# A nanobody against a RelE/ParE family toxin, edit by edit

The target was a bacterial RelE/ParE family toxin from a type II toxin-antitoxin system: MEKSKVLIFPSAKRDLQEIVDYINQQSSFDDVTLYDELVNSIGLLSQMPMRHPSIKNPLLRAKGYRVLVVRSYLVFYVVIGNVVQIRRILHGKRRYEFLL

The starting binder was a nanobody (VHH): QVQLVESGGALVQPGGSLRLSCAASGFTILFSAIRWYRQAPGKEREWVAYILGILGNTSYEDSVKGRFTISRDDARNTVYLQMNSLKPEDTAVYYCAKPKSLFNPDEIDSWGQGTQVTVSS

A model of the two together, with the target as the first chain:
């Protein structure tokens, strides 16, 4: 099975750093595996990037956005050719439409 | 299956330089991390350097800071350890390793077989 290339946009890297910083500040209750789970799930997109649903918002759907859910976080990505572009990683309770 | 193959070890004079390579297969370095360790004769294996995948953060053991630089080439799925200003104390078998997780990096999933670095006159 041929794998797609996964490209992490700078905005998604910043989002991921913010999540790590938040985890480090919450030392009493810790989801120490969240980073690993996020990164592993993103990595699997290289194999089957189209298995996750398109975003429901019609304008963002027209841009090709798909969403991968990891716990309470949403990984927003698009697939252009053989490249999976990871655009944002945001908490699901945020009003993310304005951030895309 | 996960594999790590080190190369580039050699005999070198004090003050010299070497570049070690760690070629990974069975996983993608970008979505994981790589740690370098070394083991001198009669001593325990000790941590040397670390590079995180996506975020790219690096860190170094104090005795090698400023002399060693860890980097990676994601297209080749390979991590490098550039070692400058080598000292006899750097003589060891160097191993690269894949940790099980970021937040518990001392738990190692997979080890390479090692490459010998010898620093002597």
């Amino acid at each position: 099975m041929e794998k797609s290339k996964v490209l992490i946009f700078p905005s998604a890297k910043r989002d991921l750093q913010e999540i790590v910083d938040y985890i480090n500040q919450q030392s009493s209750f810790d989801d120490v595996t969240l980073y690993d789970e996020l990164v592993n799930s993103i990595g699997l997109l290289s194999q089957m990037p189209m298995r996750h649903p398109s975003i429901k918002n019609p304008l963002l759907r027209a841009k090709g956005y798909r969403v991968l859910v990891v716990r309470s976080y949403l990984v927003f990505y698009v697939v252009i050719g053989n490249v999976v572009q990871i655009r944002r990683i945001l908490h699901g309770k945020r009003r993310y439409e304005f951030l895309l | 299956q996960v594999q790590l193959v080190e190369s580039g070890g050699a005999l070198v004079q004090p003050g010299g330089s070497l570049r070690l390579s760690c070629a990974a297969s069975g996983f993608t370095i970008l979505f994981s991390a790589i740690r370098w360790y070394r083991q001198a004769p009669g001593k325990e294996r000790e941590w040397v350097a670390y590079i995180l995948g996506i975020l790219g953060n690096t860190s170094y053991e104090d005795s090698v800071k400023g002399r060693f630089t860890i980097s990676r080439d994601d297209a080749r799925n390979t991590v490098y350890l550039q070692m400058n200003s080598l000292k006899p104390e750097d003589t060891a078998v160097y191993y690269c390793a894949k940790p099980k997780s970021l937040f518990n990096p001392d738990e190692i999933d997979s080890w390479g077989q090692g490459t010998q670095v010898t620093v002597s006159s």

The site lay mainly on helices of the target, which supplied Lys13, Leu16, Gln17, Val20, Ile23, Val32, Tyr35, Asp36, Val39, Asn40, Ile42 and Gly43, with Val6 and Ile8 as strand residues. Numbering is sequential along each chain and follows no antibody scheme.

Every structure, and every verdict on whether binding rose, fell or held, was computed rather than measured. Each step applied an edit to the best design so far, the incumbent, and was judged against it.

## Step 1: Leu55Tyr

Leu55Tyr, in CDR2, was a predicted downgrade to binding. Neither the starting binder nor the variant could be placed reliably on the target, so contacts could not explain the result. The starting design remained the incumbent.

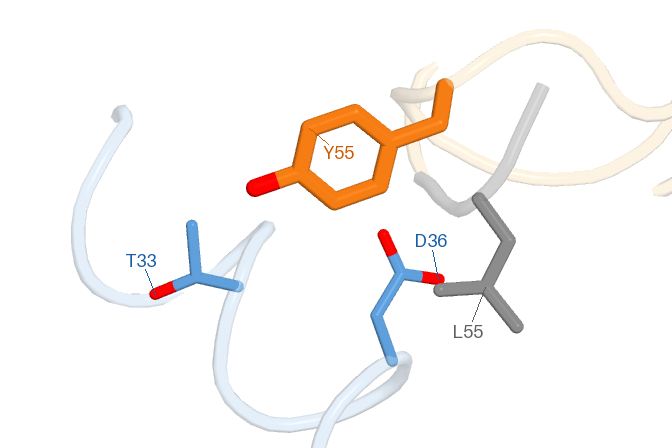
Leu55Tyr with the old binder laid onto the new pose, showing the old side chain in gray, the new in orange, and target Thr33 and Asp36 in blue. Throughout, dashed lines are the polar contacts of just the one model drawn; some don't hold up in repeat predictions, and the text doesn't count them.

## Step 2: Ser101Ala

Judged against the incumbent, the Ser101Ala variant's modelled hold was neither firmer nor looser. The edit removed a hydroxyl from CDR3, and the alanine only grazed target Asp36. The serine version offered no dependable pose for comparison, and the edit was set aside.

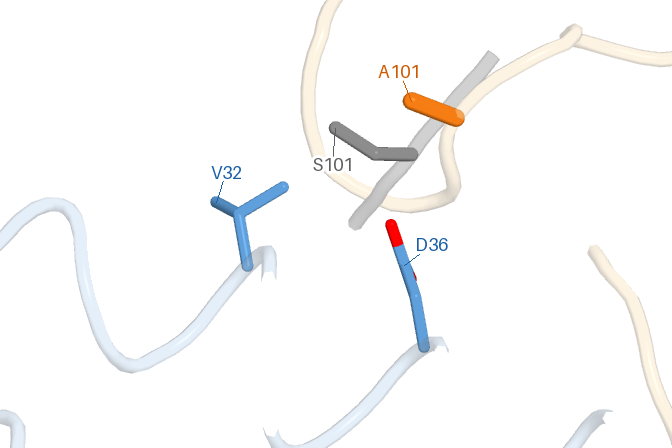
Ser101Ala beside target Val32 and Asp36.

## Step 3: Asn104Arg

Asn104Arg, also in CDR3, improved predicted binding. Where the incumbent's placement had been uncertain, the variant took up a defined pose, with the long, positively charged arginine brushing target Phe29 and Val32. Such light contact did not by itself account for the gain. The edit was carried forward.

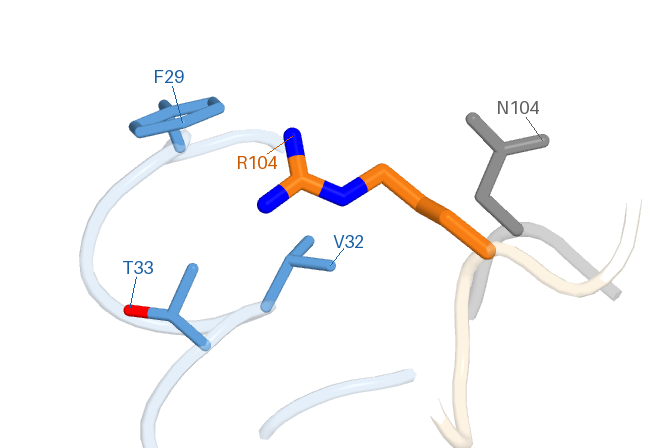
Asn104Arg beside target Phe29, Val32 and Thr33.

## Step 4: Phe103Leu

With Phe103Leu, the binder was predicted to grip the target far better. The CDR3 phenylalanine had rested against target Val20, Ile23, Val32 and Tyr35. Leucine gave up Val32 and kept the others, so the benefit did not come from reaching more of the target. A smaller, more flexible hydrophobic side chain probably fitted this nonpolar patch more comfortably than a rigid ring. Leu103 joined Arg104 in the incumbent.

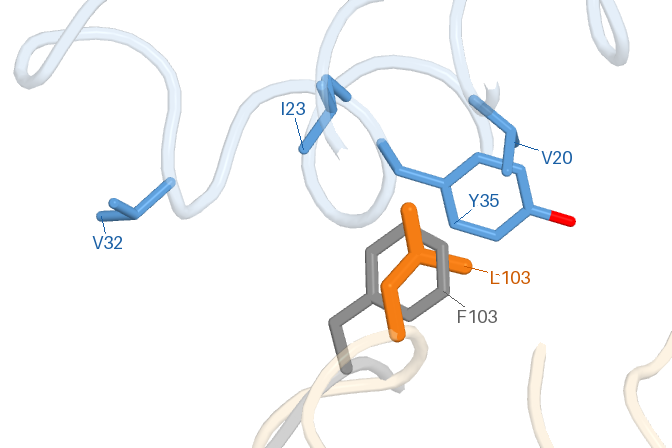
Phe103Leu among target Val20, Ile23, Val32 and Tyr35.

## Step 5: Ile54Tyr

Under Ile54Tyr, computed binding suffered badly. The CDR2 isoleucine had nestled among target Ile8, Lys13, Leu16 and Val39, spanning strand and helices. With tyrosine, no trustworthy pose remained. The largely hydrophobic space may have been too tight for an aromatic ring, and Ile54 was retained.

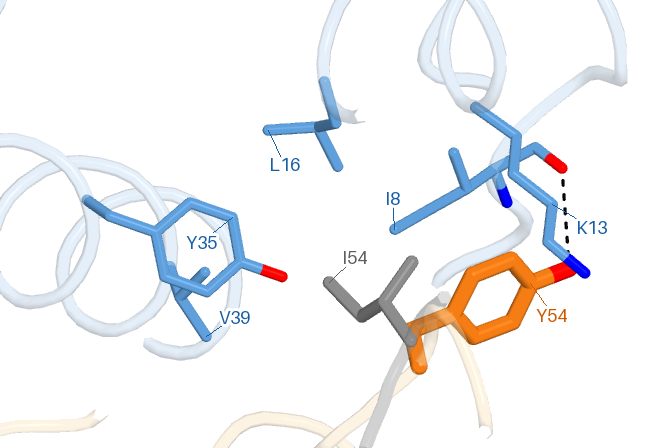
Ile54Tyr with target Ile8, Lys13, Leu16, Tyr35 and Val39.

## Step 6: Leu52Ile

Leu52Ile was a predicted loser by a wide margin. The CDR2 leucine had packed against target Tyr35, which isoleucine scarcely reached. Binder Leu55 also lost its packing with target Lys13, and binder Leu103 with target Val20, although binder Ser101 gained a hydrogen bond to target Asp36. Moving the branch point nearer the backbone apparently disturbed the seating of both loops. Leu52 stayed.

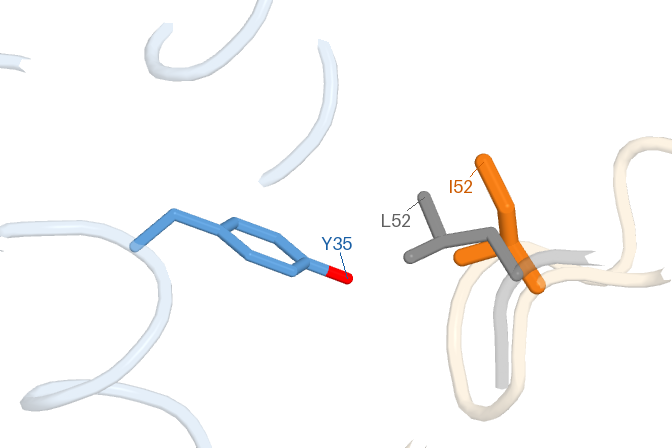
Leu52Ile next to target Tyr35.

## Step 7: Phe31Thr

Phe31Thr amounted to a severe downgrade in modelled binding. The CDR1 phenylalanine had covered target Val6, Val39 and Gly43, whereas the threonine variant found no reliable placement. A helical glycine leaves a shallow hollow where a flat ring can lie, and threonine was probably too small to fill it. The edit was dropped.

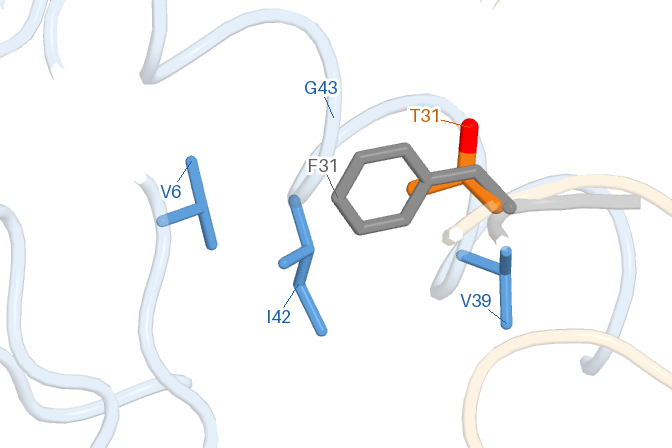
Phe31Thr with target Val6, Val39, Ile42 and Gly43.

## Step 8: Asn57Arg

The Asn57Arg variant's predicted hold was about as firm as the incumbent's. The CDR2 asparagine had made only glancing contact with target Gln17. Arginine extended to target Val20 and Asn24 as well, but just as lightly, which suggested a position on the rim of the interface. Asn57 was kept.

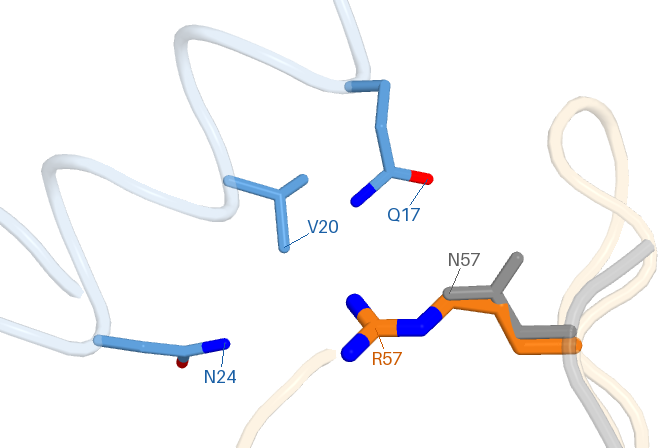
Asn57Arg near target Gln17, Val20 and Asn24.

## Step 9: Leu103Trp

Leu103Trp greatly weakened predicted binding. Leucine had lain against target Val20, Ile23 and Tyr35, and tryptophan exchanged Ile23 for Val32. As with phenylalanine, reaching Val32 went with a poorer result, and the bulky indole seemed ill matched to the patch. The incumbent stood.

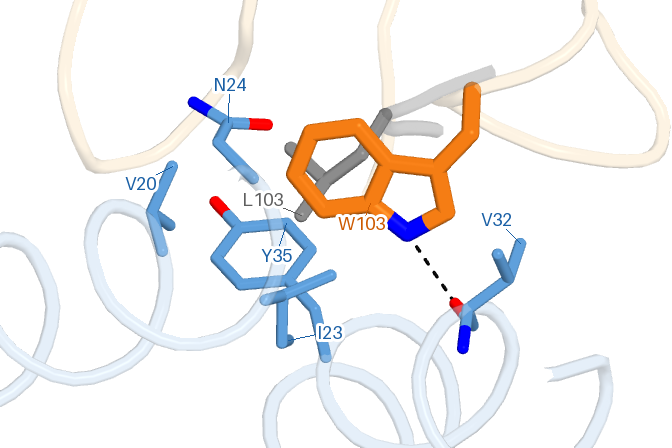
Leu103Trp with target Val20, Ile23, Asn24, Val32 and Tyr35.

## Step 10: Leu103Asp

With Leu103Asp, the binder was expected to grip the target worse. The pose shifted, and residue 103 left target Val20, Ile23 and Tyr35 for Leu44. Binder Leu102 moved onto target Glu37, losing its packing with Tyr35 and Asp36 and its backbone hydrogen bond to the latter.

A new salt bridge from binder Arg35 to target Asp36 and a backbone hydrogen bond from binder Gly53 to target Tyr35 did not compensate. The cost of burying a carboxylate in a nonpolar patch plausibly drove the rearrangement. The edit was discarded.

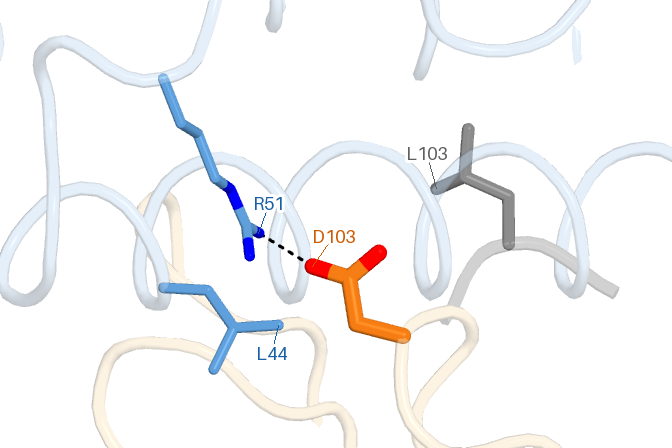
Leu103Asp with target Leu44 and Arg51, the old binder laid onto the new pose.

## Step 11: Ala33Ser

In the case of Ala33Ser, predicted binding suffered. Neither residue at this CDR1 position touched the target consistently, and a hydrogen bond even appeared between binder Ser101 and target Asp36. The contacts left the loss unexplained, and Ala33 remained.

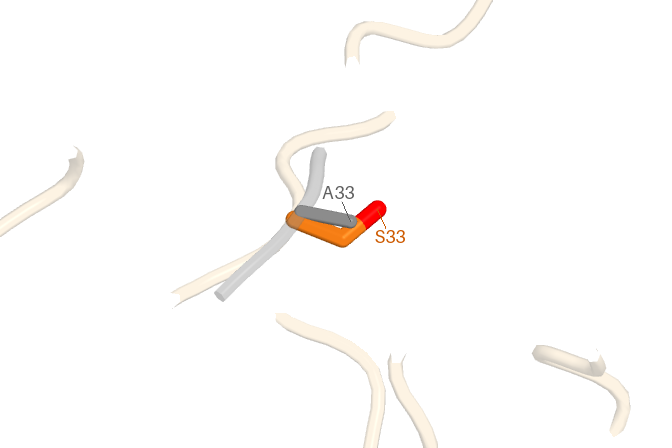
Ala33Ser, with no target residue close enough to be drawn.

## Step 12: Leu103Ile

Leu103Ile came out a loser for computed binding. Isoleucine preserved the packing against target Val20 and Tyr35 but no longer engaged Ile23. Since the two side chains share their size and hydrophobic character, the difference probably lay in shape, with leucine's more distant branch better suited to the patch. Leucine was retained.

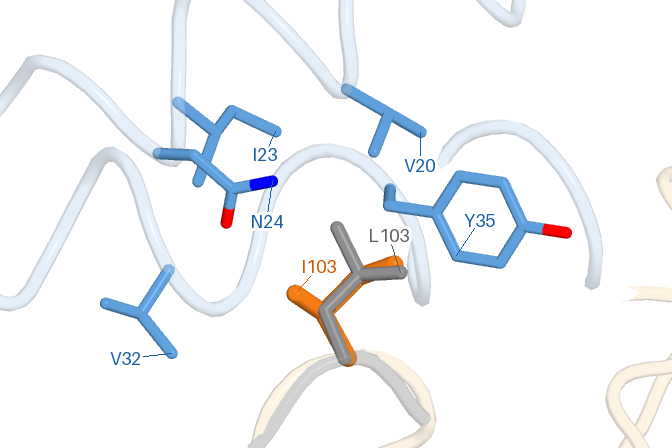
Leu103Ile with target Val20, Ile23, Asn24, Val32 and Tyr35.

## Step 13: Phe31Ile

Phe31Ile was a steep downgrade to predicted binding. The ring's packing on target Val6, Val39 and Gly43 gave way to an uncertain pose. Isoleucine is nonpolar, yet it fared badly as threonine had, which implied that this surface called for the breadth of a ring as well as hydrophobicity. Phe31 stayed.

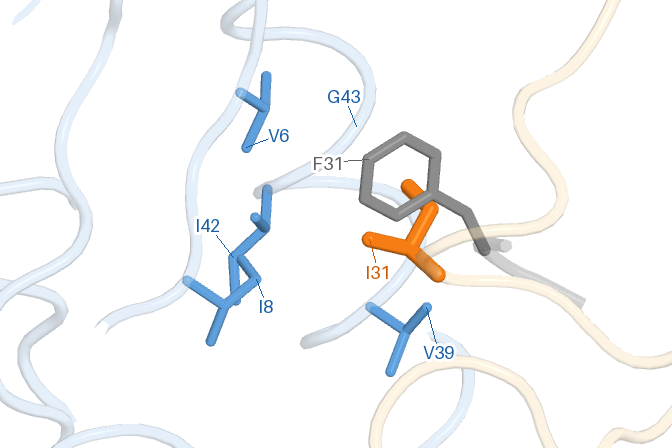
Phe31Ile with target Val6, Ile8, Val39, Ile42 and Gly43.

## Step 14: Ile54Phe

Beside the incumbent, the Ile54Phe variant's modelled hold was far looser. Phenylalanine kept target Ile8 and Leu16 and reached Ile42, but surrendered Lys13 and Val39. New hydrogen bonds, from the binder's Gly53 backbone to target Tyr35 and from binder Asn57 to target Gln17, did not rescue it. Tyrosine's hydroxyl was therefore unlikely to have been the whole problem at this position, and ring bulk was the likelier common cause. The edit was rejected.

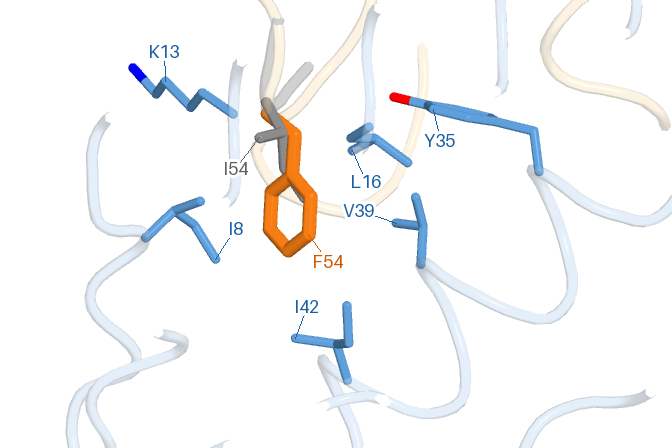
Ile54Phe among target Ile8, Lys13, Leu16, Tyr35, Val39 and Ile42.

## Step 15: Phe31Ser

Phe31Ser sharply weakened computed binding. Serine offered almost no nonpolar surface to replace the ring over target Val6, Val39 and Gly43, and the binder again could not be positioned with confidence. The result fitted the inference drawn from threonine and isoleucine, and the incumbent was unchanged.

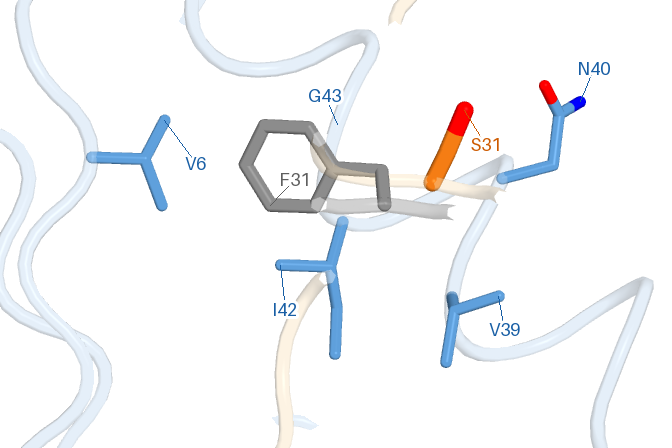
Phe31Ser with target Val6, Val39, Asn40, Ile42 and Gly43.

## Step 16: Leu103Tyr

With Leu103Tyr, the binder's predicted grip was far worse. Tyrosine abandoned target Val20, Ile23 and Tyr35 and packed only against Val32, while binder Leu55 lost its packing with target Lys13. Another aromatic residue thus appeared to fit poorly here, with effects that reached CDR2. Leu103 was kept.

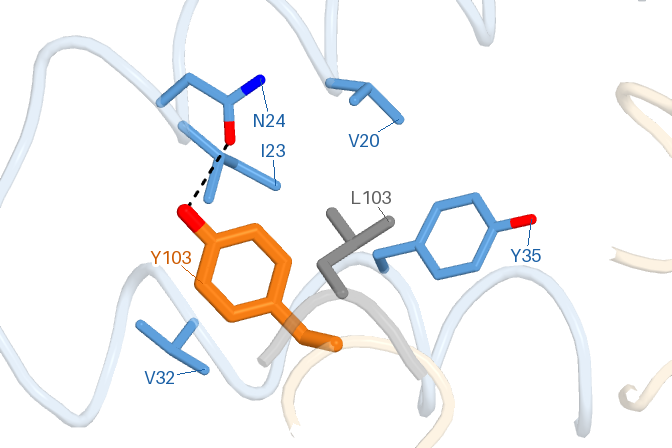
Leu103Tyr with target Val20, Ile23, Asn24, Val32 and Tyr35.

## Step 17: Leu102Lys

Under Leu102Lys, predicted binding improved. The CDR3 leucine had packed against target Tyr35, Asp36 and Val39, with a backbone hydrogen bond to Asp36. Lysine preserved all of this and added a salt bridge to Asp36 and a hydrogen bond to target Asn40. Binder Ser101 also gained a hydrogen bond to Asp36.

Lysine's methylene chain probably stood in for leucine while its charged tip engaged the polar neighbours. The edit entered the incumbent alongside Leu103 and Arg104.

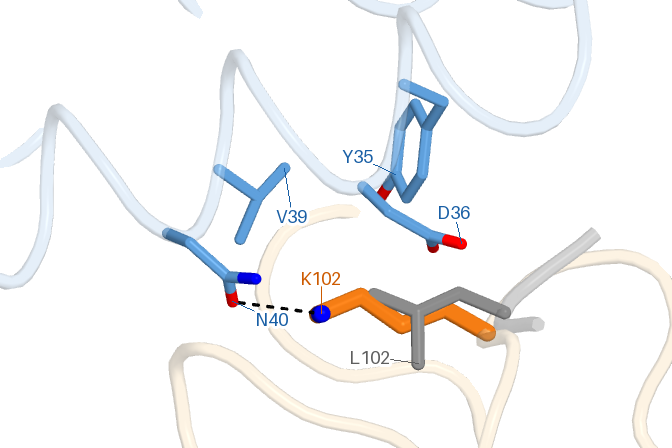
Leu102Lys with target Tyr35, Asp36, Val39 and Asn40.

## Step 18: Leu103Phe

Leu103Phe, which restored the starting residue, was a heavy loser for modelled binding. The ring lay against target Val32 and Tyr35 and gave up Val20 and Ile23. Next door, binder Lys102 lost its salt bridge and backbone hydrogen bond to target Asp36, along with its packing on Val39. Binder Leu55 gained contact with target Tyr35, but the ring seemed to have pulled CDR3 out of register. The edit was not kept.

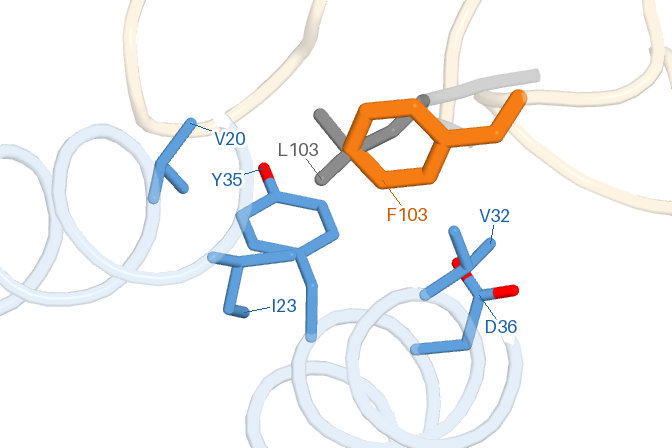
Leu103Phe with target Val20, Ile23, Val32, Tyr35 and Asp36.

## The resulting design

The best design of the series carried Leu102Lys, Phe103Leu and Asn104Arg: QVQLVESGGALVQPGGSLRLSCAASGFTILFSAIRWYRQAPGKEREWVAYILGILGNTSYEDSVKGRFTISRDDARNTVYLQMNSLKPEDTAVYYCAKPKSKLRPDEIDSWGQGTQVTVSS

It was predicted to bind far better than the start, although its interface was modelled with only moderate confidence.

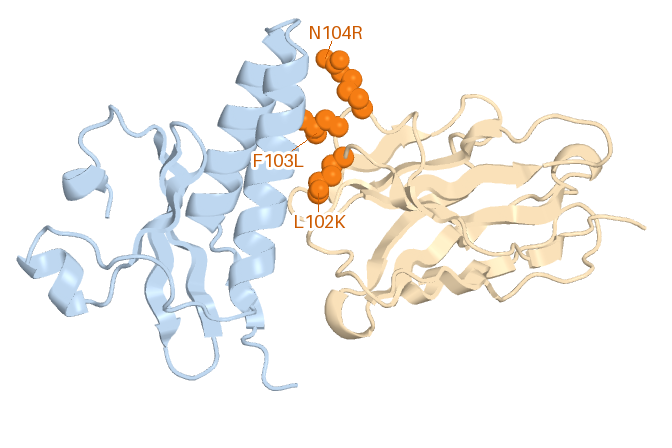
The whole final complex, with the target in pale blue, the binder in pale orange and the side chains that differ from the start as orange spheres.

## What this target wants from a binder

The predictions favored closely fitted hydrophobic side chains across all three binder loops. Position 31 did best with a phenylalanine ring over target Val6, Val39 and Gly43. Elsewhere, branched aliphatic residues were preferred: Leu52 against target Tyr35, Ile54 among target Ile8, Lys13, Leu16 and Val39, and Leu103 on target Val20, Ile23 and Tyr35. Binder Leu55 extended this surface along target Lys13, Leu16, Gln17 and Val20.

Polar contacts were favored where the packing survived, as when binder Lys102 engaged target Asp36 and Asn40 while still lying on Tyr35 and Val39. Arginine was preferred to asparagine at 104, where it ended up against target Val32. The hydrogen bond from binder Ser101 to target Asp36 appeared in better and worse variants alike, and alanine at 101 and arginine at 57 made little difference when tried.

The predictions disfavored aromatic rings at 54 and 103, smaller residues at 31, aspartate at 103 and, for reasons the contacts did not reveal, tyrosine at 55 and serine at 33. Even isoleucine in place of leucine was costly at 52 and 103. They favored preserving the nonpolar fit first, then adding charge where it could reach a partner without disturbing that fit.